The target is mitochondrial elongation factor Ts (tsfm) from Dictyostelium discoideum.

Target sequence: PTELVVQLRKKTQSPVQECKKALQASNNDMDGAIKWLLEKGKATAEKLKSRVSAEGIISVLVDSGSGKAVILEMNSETDFVSRGDIFRNLARDISKATLSNPISGGKLAENGILELDPTQVENIYPIKINITNEDGVAEEMTIKDSIVRIVSKLRENIVIRRASFIQPLNNNNNNSKSYISSYAHDSTSEKKDVGRLGSIVQFEYQGDCNNMNSLKEFANQLAIHIVSNSPSVVTVNDIPSSVLEECKNNNKNPESLYDDMVLYEQSYMYSPDHSVKQYLEILSEKLGIKNLSVKTFRRYAIGETAERV

Starting nanobody, numbered sequentially: QLQLVESGGGLVQAGGSMRLSCAASGTFSEYVMGWHRQAPGKQRELVARIMSGSTDYDDSVKGRFTISRDNTKNTVYLQMNSLKVEDTAVYYCAAGEYFGYDSLEEYDYWGQGTQVTVSS

Here is the predicted structure of the unmutated complex.
Amino acid sequence: PTELVVQLRKKTQSPVQECKKALQASNNDMDGAIKWLLEKGKATAEKLKSRVSAEGIISVLVDSGSGKAVILEMNSETDFVSRGDIFRNLARDISKATLSNPISGGKLAENGILELDPTQVENIYPIKINITNEDGVAEEMTIKDSIVRIVSKLRENIVIRRASFIQPLNNNNNNSKSYISSYAHDSTSEKKDVGRLGSIVQFEYQGDCNNMNSLKEFANQLAIHIVSNSPSVVTVNDIPSSVLEECKNNNKNPESLYDDMVLYEQSYMYSPDHSVKQYLEILSEKLGIKNLSVKTFRRYAIGETAERV
Amino acid sequence: QLQLVESGGGLVQAGGSMRLSCAASGTFSEYVMGWHRQAPGKQRELVARIMSGSTDYDDSVKGRFTISRDNTKNTVYLQMNSLKVEDTAVYYCAAGEYFGYDSLEEYDYWGQGTQVTVSS
């Protein structure tokens, strides 16, 4: 019956043909049909879990009011799915929810950024969140259940691969101020909030900035620089000892790593005669602030660390 | 039940252009819409597909064919440029809420087809 299919679809956000099958299998009992769809969705998701999901998107989101940010990688099997609005909107909803709710299950890194275990998404997102349906109406469900539903509709393995979260600064003793910028690169999106490459960057400084628009512009440009130049650490002192040891074992000067790895040592994309470190010093003086620095950053690119789920 | 009606087929010279239309009887914003073709003696094959925000093409037509849709008219289009004799086929419009890889079973509704003939 058409009316029951419409009701079931609205309640479950399941494809029309699945709703018809569910009602047929359940003798038009709505509760039975809902259970049927859930069980089929779980079975489909389990069957598909071993498939390689090397396509995807990077989602970035900054909440300036709370001083929080997230960068998230979500994968699909094909770029057809990852370019689609269903997939991208789910990633946006997950990112928004994680900034609005307590985060559990992550590992706190030395610089205060929270890193998530890519294999245990339910431990990180145990709460129900609002997921926007096709009608633009929010519906509460867990992140895990939202992925199961999308997998059963799209018939591709979909995973959250990794996420990193920037927390507010926690040091009141030096009166530090913070600003966070982000960038996602996608030739088809004007919002710059999803793409195949992305970054989030946390800045720290003291004093009163005399031109916040200039600071914001620089912060946005540095996020683009990080996407383009692929640094892995902020300063030379941040280079892992294991990387330095391997360099020495191969009879290479450690300084050969600087342009590839060290943000502060890279030529600044928007002022190439200066290193990023030099430009931070110049801008700090121009803005009337002290110690303008990068506290932390993260850069994600689709496929750079893809692993089987 | 969604009904699909194709139009726009006919005879065209190689190197020419043609636009196919597929009118749907209702809203399809939530569907994956696709164009498939079946040449004489061959199996039906996917040509192009579209959903909200994404399109995909068979390699044999990339750069020559463009799929698009107008949700206000419930219509899907296939613009075919630089046509070749091997593009000769019956072209079918299809719709489904699934789009599993390469599976014709995932399209729940099909049109009757429209003949495209490319002459040398």

None of these binders was made or tested; all structures and binding effects are predictions.

## Step 1: Positions 32 and 96

Predicted binding for the V32→A, G96→D variant is weaker than for the starting design. Alanine gives up valine's contact with target F80, and the new aspartate in CDR3 finds no lasting partner. The starting design stays.

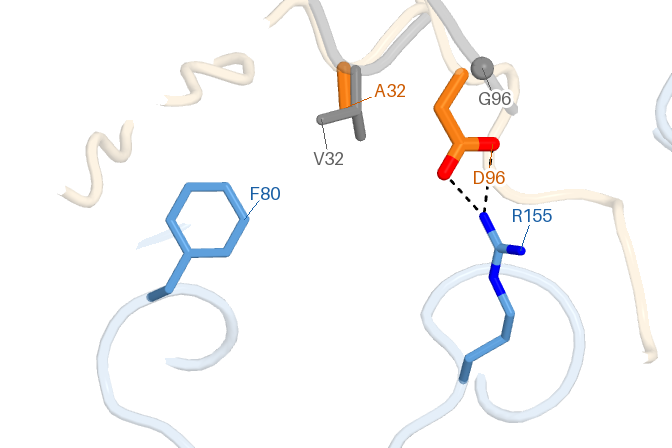
V32→A and G96→D near target F80 and R155, with old side chains gray, new ones orange and target residues blue. Here and below, any dashes link polar atoms that lie close in one sampled model; the description keeps to bonds found in a majority of the models.

## Step 2: Positions 30, 31, 50 and 52

With E30→Y, Y31→I, I50→M and S52→Y applied, binding is expected to fall sharply. Binder I31 reaches target I86, while Y30 and M50 offer little contact. Tyrosine at 52 keeps the backbone pairing with target D85 but loses serine's side-chain hydrogen bond, one possible cost among several. All four changes are dropped.

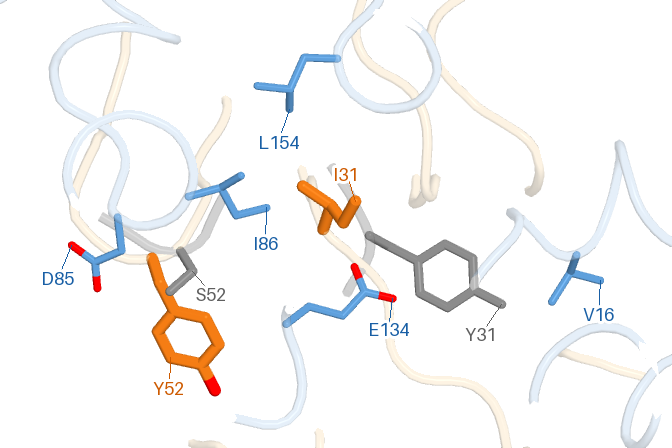
S52→Y and Y31→I with target V16, D85 and I86.

## Step 3: Positions 32, 101, 104 and 105

The short version for V32→A, Y101→R, L104→G and E105→Y: better predicted binding. Where the tyrosine at 101 had no stable partner, arginine forms a salt bridge with target E77, lies against T78 and makes a backbone hydrogen bond to E156. The other new residues make no persistent contact, so this charge pairing is a plausible explanation. All four carry forward.

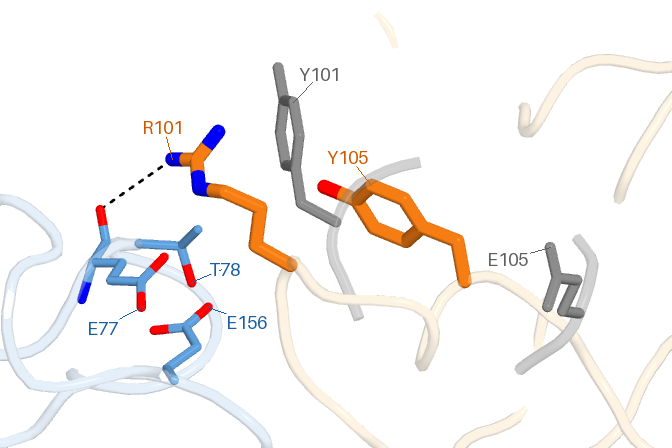
Y101→R and E105→Y with target E77, T78 and E156.

## Step 4: Positions 51, 101 and 105

Modelled binding for the M51→F, R101→Y, Y105→W variant is probably weaker than for the best design so far. The binder shifts, and residue 51 moves from target F80 and V81 to K153 and L154. Binder Y101 and W105 both meet target F80, but the salt bridge to E77 and backbone pairing with D85 disappear. Nothing is kept.

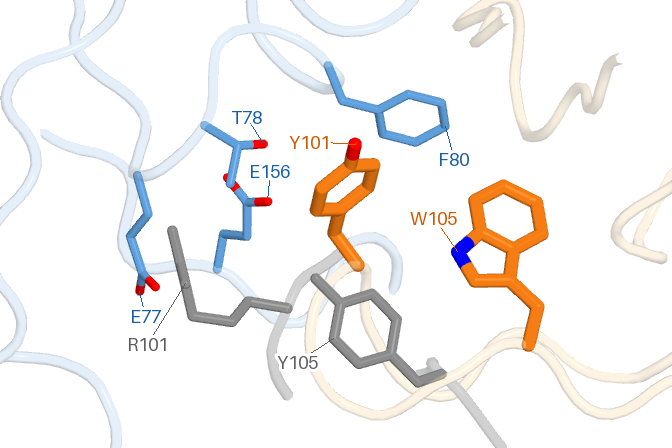
R101→Y and Y105→W with target E77, T78 and F80.

## Step 5: Positions 51, 99 and 101

With M51→W, F99→M and R101→Y applied, predicted binding is reduced. In an altered pose, tryptophan covers the target's hydrophobic F80, I86 and L154. However, methionine lacks phenylalanine's contacts with target K153 and L154, and the bridge to E77 is gone again. These losses may outweigh the new packing, and the variant is set aside.

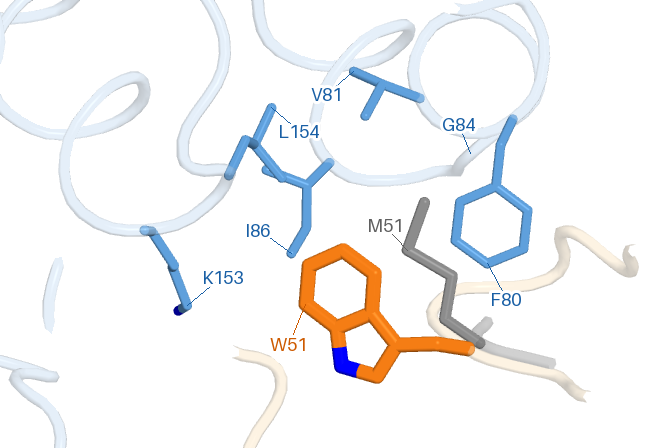
M51→W among target F80, I86 and L154.

## Step 6: Positions 51, 99 and 101 again

In short, M51→F, F99→E and R101→Y leave predicted binding about the same. The binder repositions, with F51 against target F80, I86 and L154, and its new glutamate paired with target R155. These gains may offset the missing bridge to target E77. The step 3 design stays.

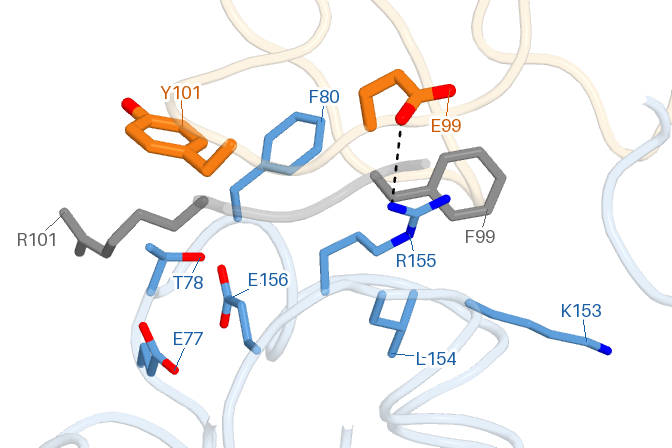
R101→Y and F99→E with target E77, F80 and R155.

## Step 7: Positions 99 and 105

Computed binding for the F99→M, Y105→W variant is roughly level with the best design so far. As the pose moves, residue 99 leaves target K153 and L154 and only grazes R155, while tryptophan settles against target F80. It looks like an even exchange of packing, and neither change is adopted.

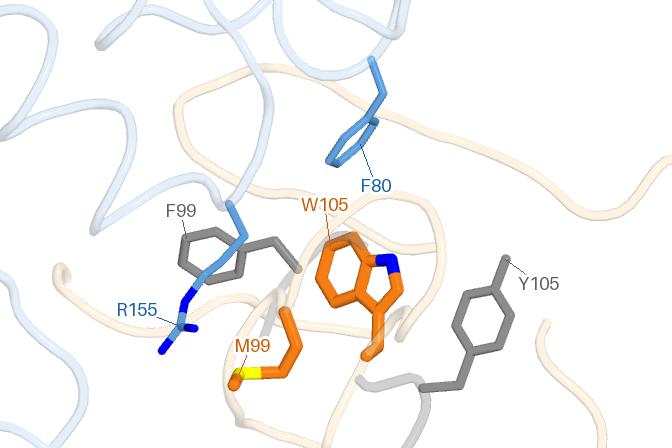
F99→M and Y105→W near target F80 and R155, with the old binder overlaid on the new pose.

## Step 8: Positions 51 and 97

With M51→F and E97→Y applied, binding is predicted to improve. Phenylalanine spans target F80, I86 and L154, a greasy surface suited to an aromatic ring. Tyrosine gives up glutamate's salt bridge to target R9 and hydrogen bond to V16, resting against R9 and Q13 instead. In the shifted pose, binder S52 donates or accepts hydrogen bonds with the backbone of target D85 and I86. The two changes' effects cannot be separated, and both carry forward.

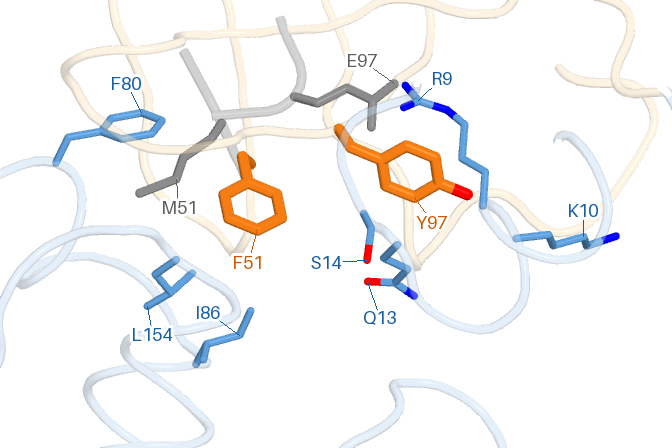
E97→Y and M51→F with target R9, Q13, F80, I86 and L154.

## Step 9: Positions 55 and 97

The short version for T55→E and Y97→E: much worse predicted binding. Residue 55 holds target R83 through its backbone either way. Glutamate at 97 recovers the bridge to target R9 but loses the ring's contact with Q13, and binder F99 leaves target Q13 and S14. Those losses hardly explain so large a drop. The step 8 design stays.

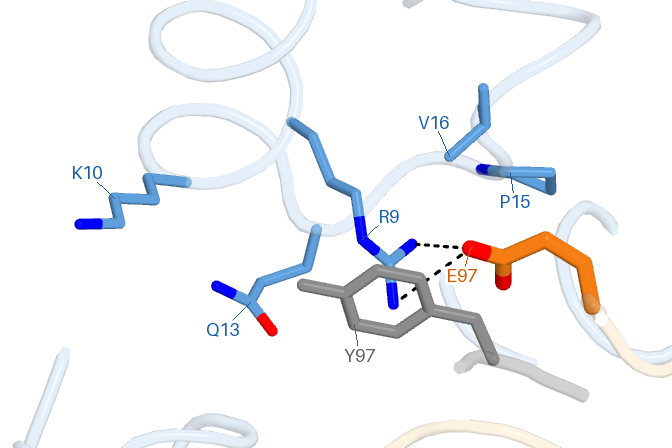
Y97→E with target R9, Q13, P15 and V16.

## Step 10: Position 101

Predicted binding for the R101→Y variant is lower than for the best design so far. Tyrosine touches target T78 and F80 but loses the salt bridge to E77 and the backbone hydrogen bond to E156. This lone change isolates the preference for arginine, whose polar contacts apparently outweigh any repulsion from nearby target R51. Arginine stays.

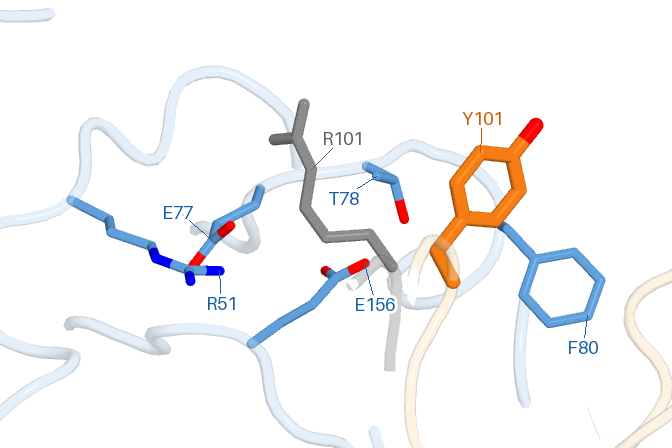
R101→Y with target R51, E77, T78, F80 and E156.

## Step 11: Positions 97, 99 and 101

With Y97→E, F99→I and R101→Y applied, binding is expected to weaken. Phenylalanine lay across target Q13, S14, P15 and R155, whereas isoleucine merely brushes R155. The pose shifts, residue 97 moves to target V16, and the bridge to E77 breaks. Any of these could contribute, and none of the changes is kept.

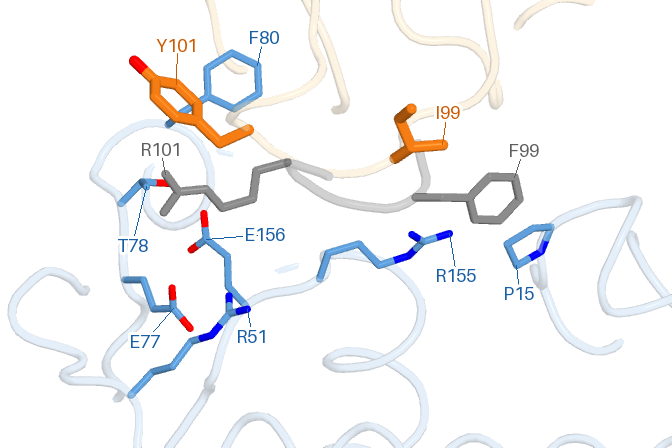
R101→Y and F99→I with target P15, E77 and R155.

## Step 12: Positions 105 and 106

In brief, Y105→V and E106→F give worse predicted binding. Valine loses tyrosine's contact with target F80. Glutamate at 106 formed a salt bridge with target R9 and hydrogen-bonded to the V16 backbone; phenylalanine's side chain can do neither and only skims target Q17. Both losses plausibly matter, and both changes are dropped.

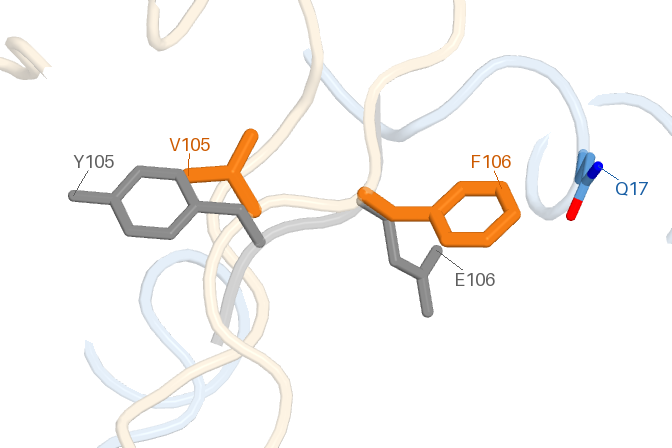
E106→F and Y105→V with target Q17, the old binder overlaid on the new pose.

## Step 13: Positions 97, 99 and 101 again

Modelled binding for the Y97→E, F99→L, R101→Y variant is slightly below that of the best design so far. Leucine, like isoleucine, scarcely reaches target R155. The binder shifts, its E97 sits on target P15 and V16, and the bridge to E77 is lost. The contacts do not clearly explain the milder penalty. The step 8 design remains.

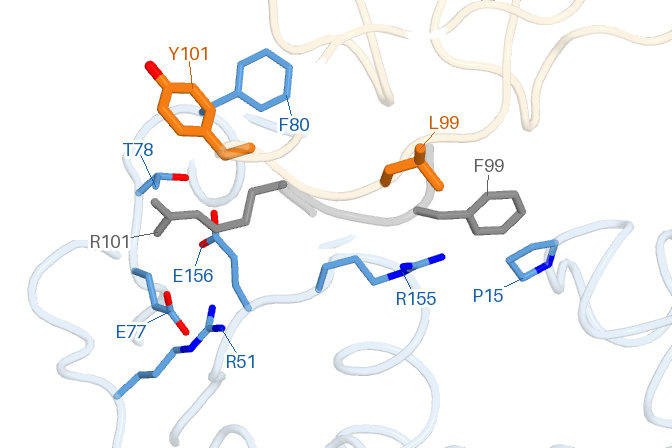
R101→Y and F99→L with target P15, E77 and R155.

## Step 14: Positions 55, 99 and 105

With T55→E, F99→M and Y105→W applied, predicted binding is enhanced. Residue 55 keeps its backbone bond to target R83, methionine retains contact with target S14 and P15, and tryptophan replaces tyrosine against target F80. The larger ring may fit better, though no new contact explains the gain. The changes at 99 and 105 were neutral together in step 7, so context seems to matter. All three carry forward.

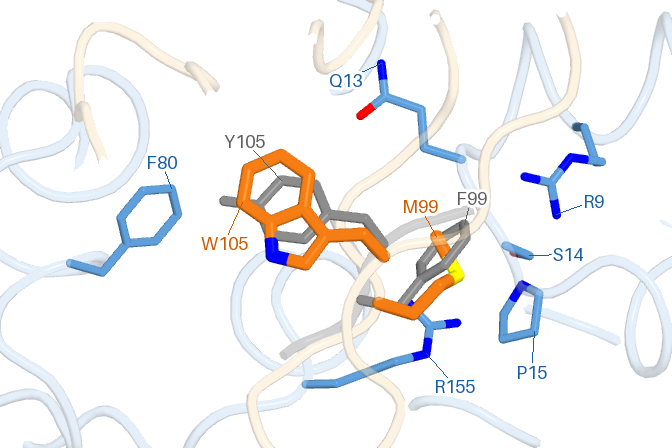
F99→M and Y105→W with target S14, P15 and F80.

## Step 15: Positions 97 and 101

The short version for Y97→E and R101→Y: slightly worse predicted binding. In a shifted pose, residue 97 leaves target R9 and Q13 to pair with R155. That may partly compensate for two broken salt bridges, from binder R101 to target E77 and from binder D102 to target R51. Neither change is kept.

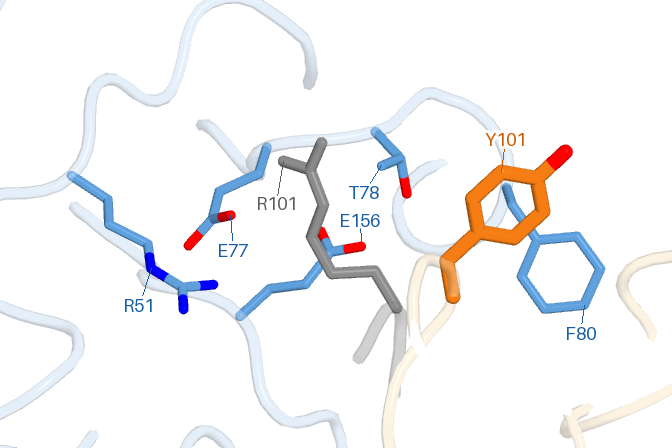
R101→Y with target R51, E77, T78 and F80.

## What the predictions favor

The best design overall comes from step 14 and is predicted to bind far better than the start. It carries V32→A, M51→F, T55→E, E97→Y, F99→M, Y101→R, L104→G and E105→W.

Final sequence: QLQLVESGGGLVQAGGSMRLSCAASGTFSEYAMGWHRQAPGKQRELVARIFSGSEDYDDSVKGRFTISRDNTKNTVYLQMNSLKVEDTAVYYCAAGYYMGRDSGWEYDYWGQGTQVTVSS

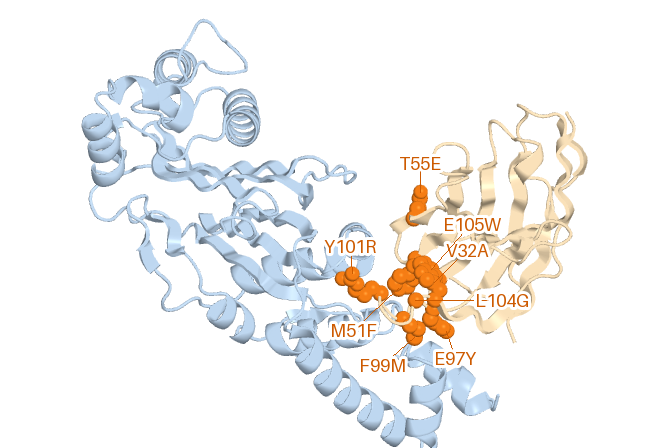
The final complex, with the target pale blue, the binder pale orange and side chains that differ from the start as orange spheres.

The predictions favor aromatic packing around target F80, supplied by binder F51, Y98 and W105, with F51 also reaching target I86 and L154. Alongside, the binder's small polar S52 and S54 hydrogen-bond to the target backbone. Arginine at 101, facing target E77, is the only preference isolated by a single change. Grouped changes suggest tyrosine at 97, against target R9 and Q13, while 99 accommodates phenylalanine or methionine depending on context. Acidic side chains complete the interface, with binder D102 pairing with target R51, and binder E106 and D108 with target R9.

The changes to avoid are tyrosine at 101 and, less certainly, glutamate at 97, a bulky ring at 52, branched aliphatic residues at 99, and removing the ring at 105 together with the charge at 106.